Scientist: The target is a bacterial protein from Acidobacteriota, annotated as containing an ASH (abnormal spindle-like microcephaly-associated) domain.

Target sequence: MENTTAPTTQRQGSSLATWFPTFVILIFATIFYSSSAVGQSITVAAVGPTRLDFGPQVSATTSRSRVIILANAGLDPMPVSQISVTGDFAATDECPRLLPAGEECRIWVSFKPAAEGVRAGRLIITDEAGTQRVVLFGTGMPVLKASQK

Our starting minibinder, 63 residues long: SEEAEEFVKEMFKAYPNVKSLKQAEEKLEQMKNGGSISKKEYDEFMKEAKEMFERGEYNNDNQ

Predicted complex (target, then binder):
């Protein structure tokens, strides 16, 4: 046994405990800051057409359906949280809750005028990229019972 | 607002025979009275229509 080496045990380590807890903290903080930017998604919504004009429709009757396309032109999947319509219009859709990047889905809109004259509404799509809107128009036509017979 | 501007632009495309602010008001009143738009929406859309005519974006001489 090298007994001369044992008395020179430098147990008062001159700084292994002092080498830089602050360095380690700064390094970890930098790593954590960098990871916070990784969570952003890239979704770009496109809708077309931006207007549907149903033209004349006999009041209380339902028009044929017209198609609106919602597309995800982004790089990440796009959550689609709500599709709704206002006014004398109704909509159904095939859109998934999560629209894959580069994919599109169809929304079918119909018009059933509740009154004569100019009728207006909006299709409203809420997705991660924002709110998409389509303006809807149509004209309610009278039911001319005497002339129809 | 951007929503009101969008609506009014699309209305002018749907009804190209609307050539004056008075005619635009008549269309918007018809929509409001028929229940297709609210009073608040009517006010916003009328404000936007006035601004468009003041900017000359729809004020042309193609009558």
């Amino acid at each position: 046994m090298e007994n001369t080496t044992a008395p020179t045990t430098q147990r008062q380590g001159s700084s292994l405990a002092t080498w830089f807890p602050t360095f380690v903290i700064l390094i970890f903080a930098t790593i954590f800051y960098s990871s916070s930017a990784v969570g952003q998604s890239i979704t770009v919504a496109a809708v077309g057409p931006t207007r549907l004009d149903f033209g004349p429709q006999v009041s209380a009757t339902t028009s044929r359906s017209r198609v609106i396309i919602l597309a995800n032109a982004g790089l990440d999947p796009m959550p689609v949280s709500q599709i709704s319509v206002t006014g004398d219009f109704a909509a159904t859709d095939e859109c998934p809750r999560l629209l894959p990047a580069g994919e599109e889905c169809r929304i079918w809109v119909s018009f059933k005028p509740a009154a004569e004259g100019v009728r207006a509404g909006r299709l409203i799509i809420t997705d991660e990229a924002g709110t998409q809107r389509v303006v809807l128009f149509g004209t309610g036509m009278p039911v001319l019972k005497a002339s129809q017979k | 607002s951007e929503e009101a501007e969008e609506f009014v632009k699309e209305m002018f495309k749907a009804y190209p025979n609307v050539k004056s602010l008075k005619q635009a008001e008549e269309k918007l009143e018809q929509m409001k009275n028929g229940g297709s738009i609210s009073k608040k929406e009517y006010d916003e859309f009328m404000k936007e229509a006035k601004e468009m005519f003041e900017r000359g974006e729809y004020n042309n001489d193609n009558q």

Where does it bind?

Colleague: Every structure and outcome here is inferred by computation rather than observed. The site lies mostly on strands, where the target's Val118, Ala120, Val135 and Phe137 form a hydrophobic patch bordered by Thr50, Arg51, Arg119, Arg122 and Arg133. The binder covers it with its first two helices and adjoining loops.

Scientist: Where does a candidate with E10D and E41M land relative to the start?

Colleague: Far below it, with no reliable binding pose predicted. The binder's Glu10, in helix 1, hydrogen-bonds to the target's Thr50, forms a salt bridge with Arg51 and rests against Val135. Aspartate may be too short for that, but the swap at Glu41, a helix 3 residue with no lasting target contact, could also contribute.

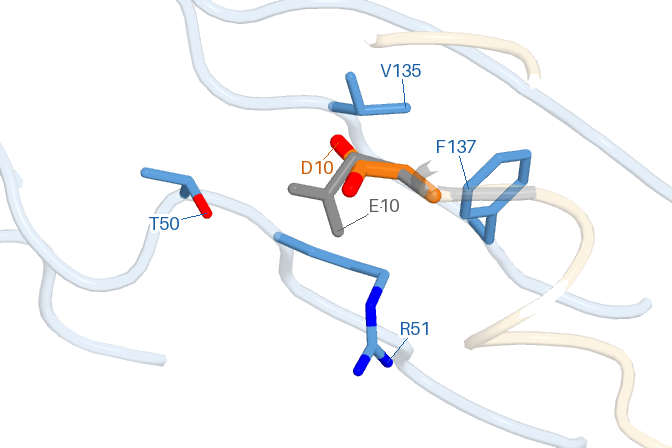
E10D overlaid on the earlier pose near Thr50, Arg51, Val135 and Phe137, with the old side chain gray, the new one orange and target residues blue. Only one of the repeated predictions is pictured each time, with dashes for its possible hydrogen bonds; the description keeps to bonds found in a majority of the models.

Scientist: Where does K39E stand against the starting design?

Colleague: Behind it in predicted binding, and without a dependable pose. The binder's Lys39, in helix 3, has no stable contact with the target, so the contacts don't explain why reversing its charge costs anything.

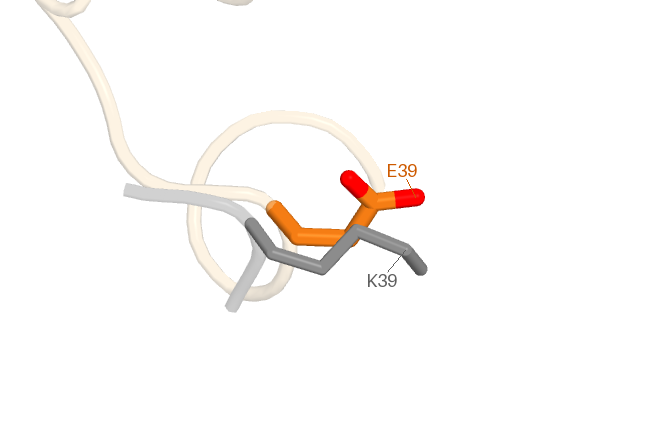
K39E, with no target residue near enough to draw.

Scientist: Do E57D and N60A together sacrifice binding strength?

Colleague: No, predicted strength improves, and this candidate becomes the current lead. Both positions lie in the binder's tail and make no lasting target contact before or after. The binder's Ser36 even loses a hydrogen bond to the target's Arg119, so the gain has no evident explanation at the interface.

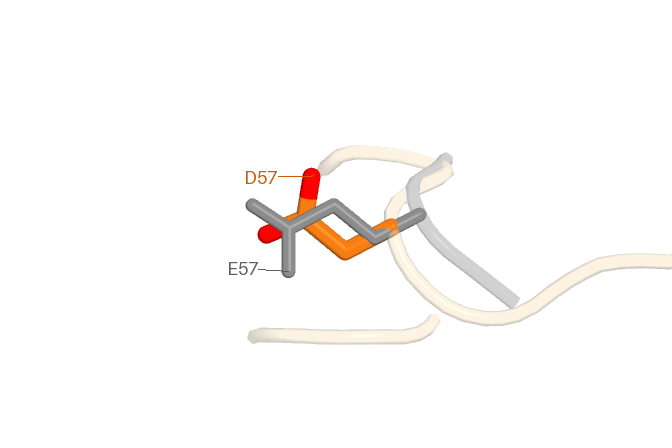
E57D, with no target residue close enough to show.

Scientist: With N17H added, would the binder hold on more firmly?

Colleague: No, much less firmly by prediction, and no convincing pose emerges. The binder's Asn17 sits in the loop after helix 1, without a regular target contact. Histidine might disturb that loop, but the contacts offer no answer.

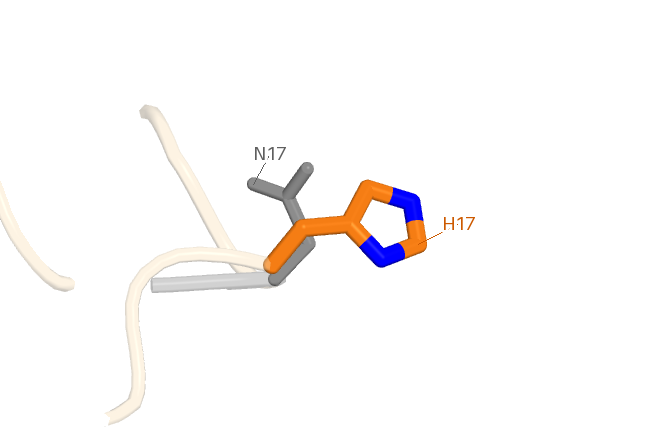
N17H placed on the earlier pose, with no target residue within drawing range.

Scientist: Does pairing K27Y with L28F favor or disfavor binding?

Colleague: It favors predicted binding, so both swaps join the current lead. In helix 2, the binder's Lys27 only grazed the target's Val118, whereas Tyr27 settles against it. An aromatic ring plausibly covers that hydrophobic side chain better. Position 28 stays off the target, though its contribution can't be separated out. The gain comes despite the binder's Lys13 now lying near the target's similarly charged Arg51.

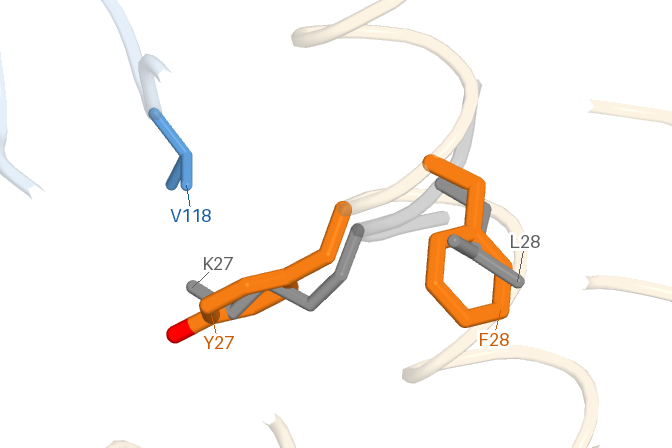
K27Y and L28F, shown with the target's Val118.

Scientist: True or false: A4Y with G34I makes a weaker binder.

Colleague: True, it is predicted to be far weaker, with no trustworthy pose. The binder's Ala4, in helix 1, just brushes the target's Arg122, while Gly34, in helix 2, hydrogen-bonds through its backbone to Arg119. Either bulky replacement could crowd the interface, and isoleucine may not tolerate glycine's backbone shape.

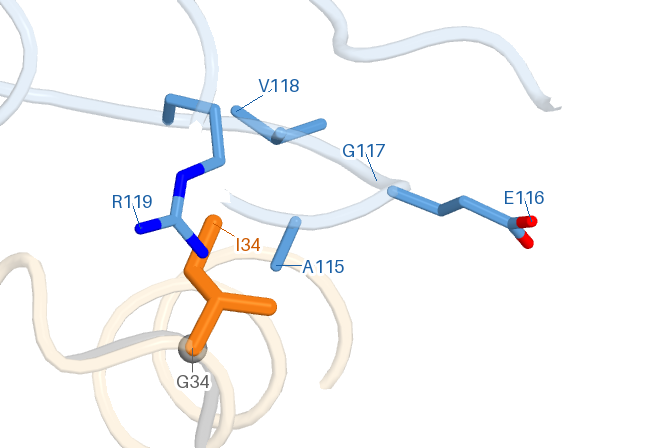
G34I overlaid on the earlier pose beside the target's Ala115 through Arg119.

Scientist: Where does Q30H land relative to the current lead?

Colleague: Far below it in the predictions. The binder's Gln30, in helix 2, lies against the target's Val118 and hydrogen-bonds to its backbone. With histidine, the binder adopts a different pose, in which His30 bonds to the backbone of the target's Phe54 and Pro56. Glutamine's flexible amide probably helps hold the original placement.

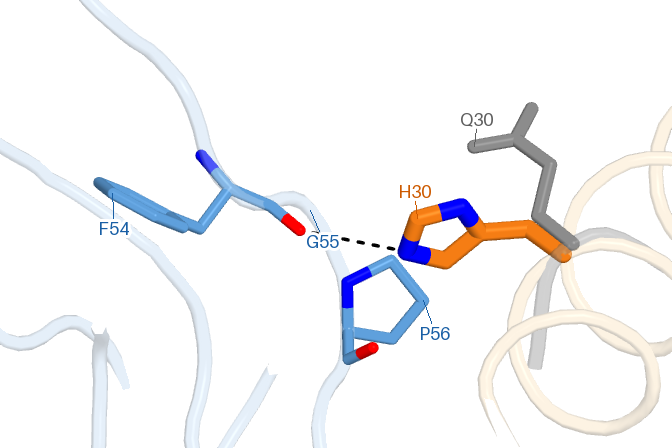
Q30H near the target's Phe54, Gly55 and Pro56, with the old binder laid onto the new pose.

Scientist: How does the candidate carrying F7L and Y27Q stand?

Colleague: Far behind the current lead in modelled binding, and its pose is uncertain. The binder's Phe7, in helix 1, spans the target's Ala120, Arg122, Val135 and Phe137, while Tyr27 covers Val118. Removing both rings likely strips away hydrophobic coverage, though the blame can't be divided.

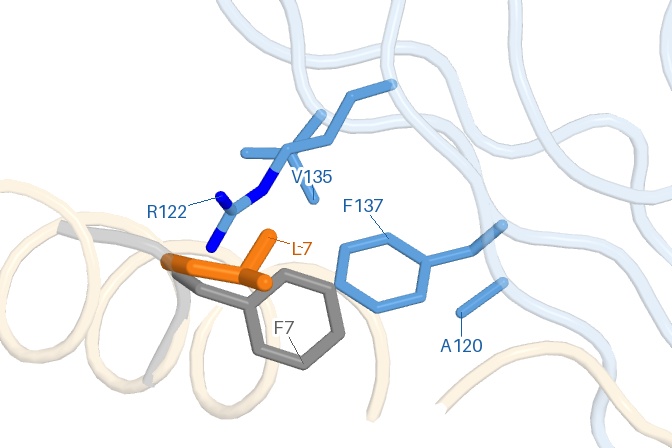
F7L superimposed on the earlier pose, among the target's Ala120, Arg122, Val135 and Phe137.

Scientist: Does A14L sacrifice binding strength?

Colleague: Yes, predicted strength falls. The binder's Ala14, late in helix 1, rests on the target's Phe137. Leucine keeps that contact and reaches Arg51 and Asp53, while the binder's Tyr15 loses touch with Val118. Pressing a larger hydrophobic group against charged residues may be a poor trade.

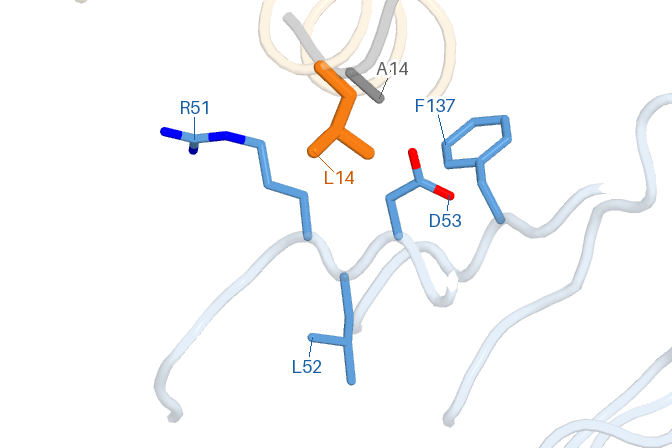
A14L beside the target's Arg51, Leu52, Asp53 and Phe137.

Scientist: Would F7M give a firmer hold?

Colleague: No, the computed hold is much looser. Methionine still meets the target's Arg122, Val135 and Phe137, but misses Ala120. The binder's Glu10 also loses its hydrogen bond to Thr50, and Glu3 no longer lies against Arg133. A broad, rigid ring seems to seat helix 1 better than a flexible chain.

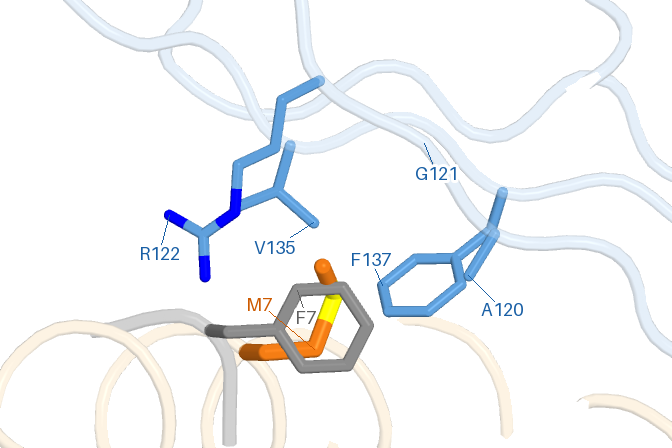
F7M with the target's Ala120, Gly121, Arg122, Val135 and Phe137.

Scientist: Does E10Q favor or disfavor binding?

Colleague: It strongly disfavors predicted binding. The binder's Gln10 hydrogen-bonds to the target's Thr50 and Arg51 and still touches Val135, but a neutral amide cannot keep the salt bridge. The binder's Glu3 also loses a backbone hydrogen bond to Arg122. Since the length is similar, the missing charge is the likely cause.

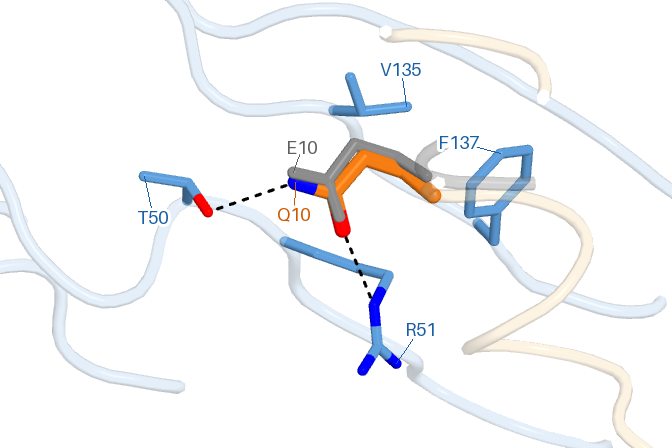
E10Q with the target's Thr50, Arg51, Val135 and Phe137.

Scientist: True or false: M31L weakens binding.

Colleague: True, and the predicted loss is large. From helix 2, the binder's Met31 reaches the target's Val118, Ala120 and Phe137. Leucine keeps the first two but touches Arg119 instead of Phe137, and the binder's Ser36 stops resting against Arg119. Methionine's longer, unbranched chain apparently reaches farther across the patch.

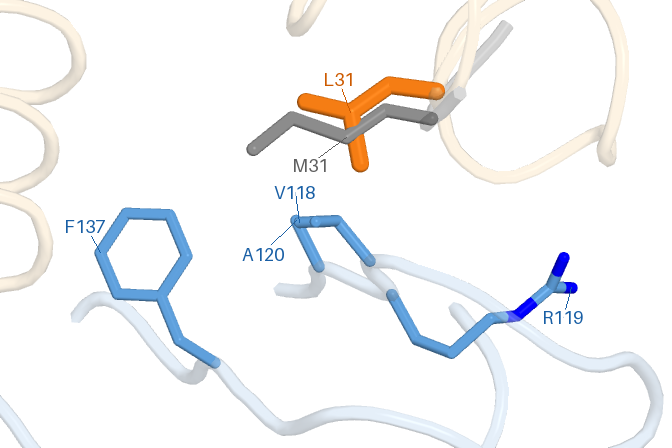
M31L next to the target's Val118, Arg119, Ala120 and Phe137.

Scientist: Where does E3N combined with E10D land?

Colleague: Far below the current lead, as modelled. Early in helix 1, the binder's Asn3 keeps the backbone hydrogen bond to the target's Arg122 but loses Glu3's salt bridge and packing with Arg133. Asp10 still touches Arg51 and Val135, yet forms neither the salt bridge nor the bond to Thr50. Neither swap is isolated, but position 10 appears to need reach as well as charge.

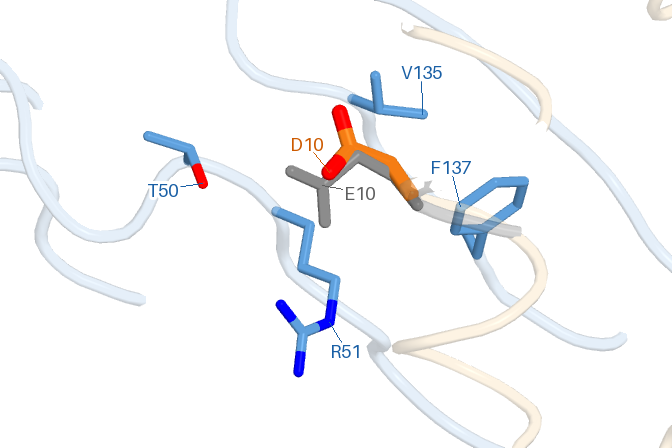
E10D alongside the target's Thr50, Arg51, Val135 and Phe137.

Scientist: And where do A14E and Y15K stand as a pair?

Colleague: Far behind in predicted binding, with no credible pose. The binder's Ala14 and Tyr15, the latter in the loop after helix 1, both lie against the target's Phe137, and Tyr15 also meets Val118. Putting charges on that hydrophobic surface is probably costly, though either swap could dominate.

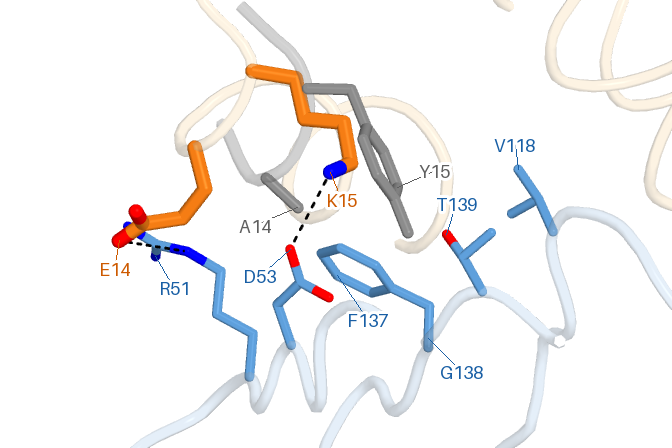
A14E and Y15K overlaid on the earlier pose near the target's Arg51, Asp53, Val118 and Phe137.

Scientist: Does M11F sacrifice any strength?

Colleague: No, predicted strength rises, making this the current lead. The binder's position 11, in helix 1, contacts the target's Phe137 with either side chain, and ring against ring may simply fit better. The binder's Tyr15 lets go of Val118, so that contact looks dispensable.

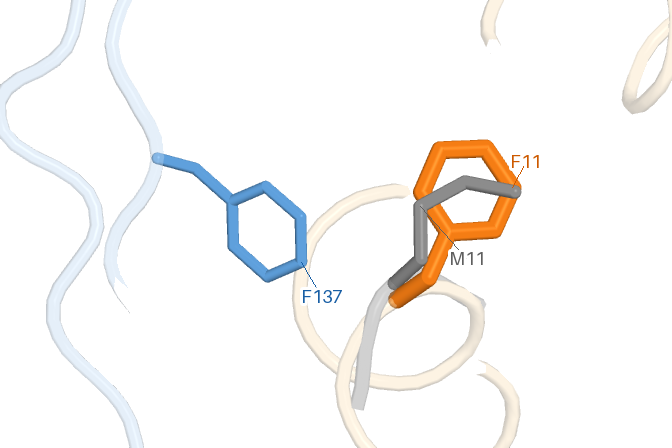
M11F beside the target's Phe137.

Scientist: Would the current lead hold on more firmly with K39E?

Colleague: No, about as firmly as before in the predictions, so the swap isn't kept. Neither lysine nor glutamate at the binder's position 39 engages the target. The earlier penalty evidently depends on the surrounding sequence or reflects uncertainty in the prediction.

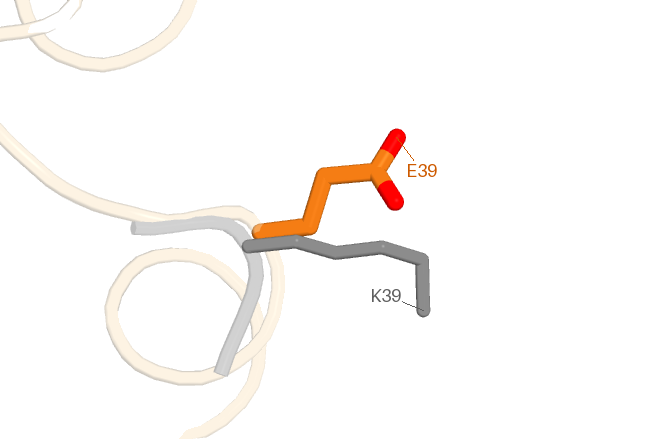
K39E, with no target residue near enough to appear.

Scientist: Do F12L and N17E together favor or disfavor binding?

Colleague: Neither, as predicted binding barely shifts, and the current lead stays. The binder's positions 12, in helix 1, and 17, in the following loop, have no lasting target contact before or after. Despite the histidine result, position 17 apparently needn't be asparagine.

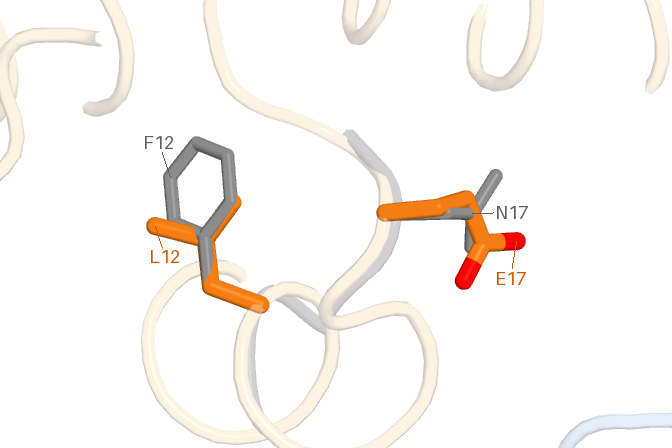
F12L and N17E, with no target residue close enough to draw.

Scientist: Which design comes out best overall?

Colleague: The one carrying M11F, K27Y, L28F, E57D and N60A. It is predicted to bind far better than the start, with a confidently modelled interface.

Its sequence is: SEEAEEFVKEFFKAYPNVKSLKQAEEYFEQMKNGGSISKKEYDEFMKEAKEMFERGDYNADNQ

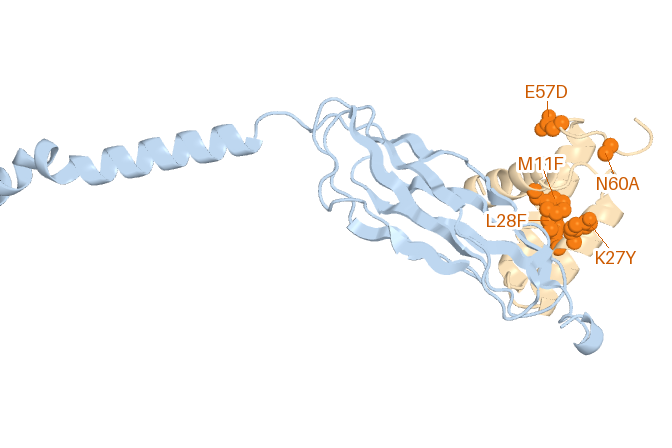
The final complex, with the target pale blue, the binder pale orange and side chains that differ from the start as orange spheres.

Scientist: So what does this target want from a binder?

Colleague: The predictions favor close hydrophobic coverage of its patch. On the binder, that means aromatic Phe7 and Phe11, long Met31, small Ala14 and Tyr15 around the target's Phe137, and probably Tyr27 over Val118. At the rim, they favor the binder's Glu10, with the charge and reach for Arg51 and Thr50, and probably Glu3 for Arg133. The binder's Gln30, Gly34 and Ser36 supply hydrogen bonds along the target's Val118 to Ala120.

They argue against neutralizing Glu10, trading Phe7 or Met31 for other hydrophobic residues, enlarging Ala14 or putting histidine at position 30. Paired swaps also suggest avoiding shorter side chains at 3 and 10, bulk at 4 and 34, and charges at 14 and 15.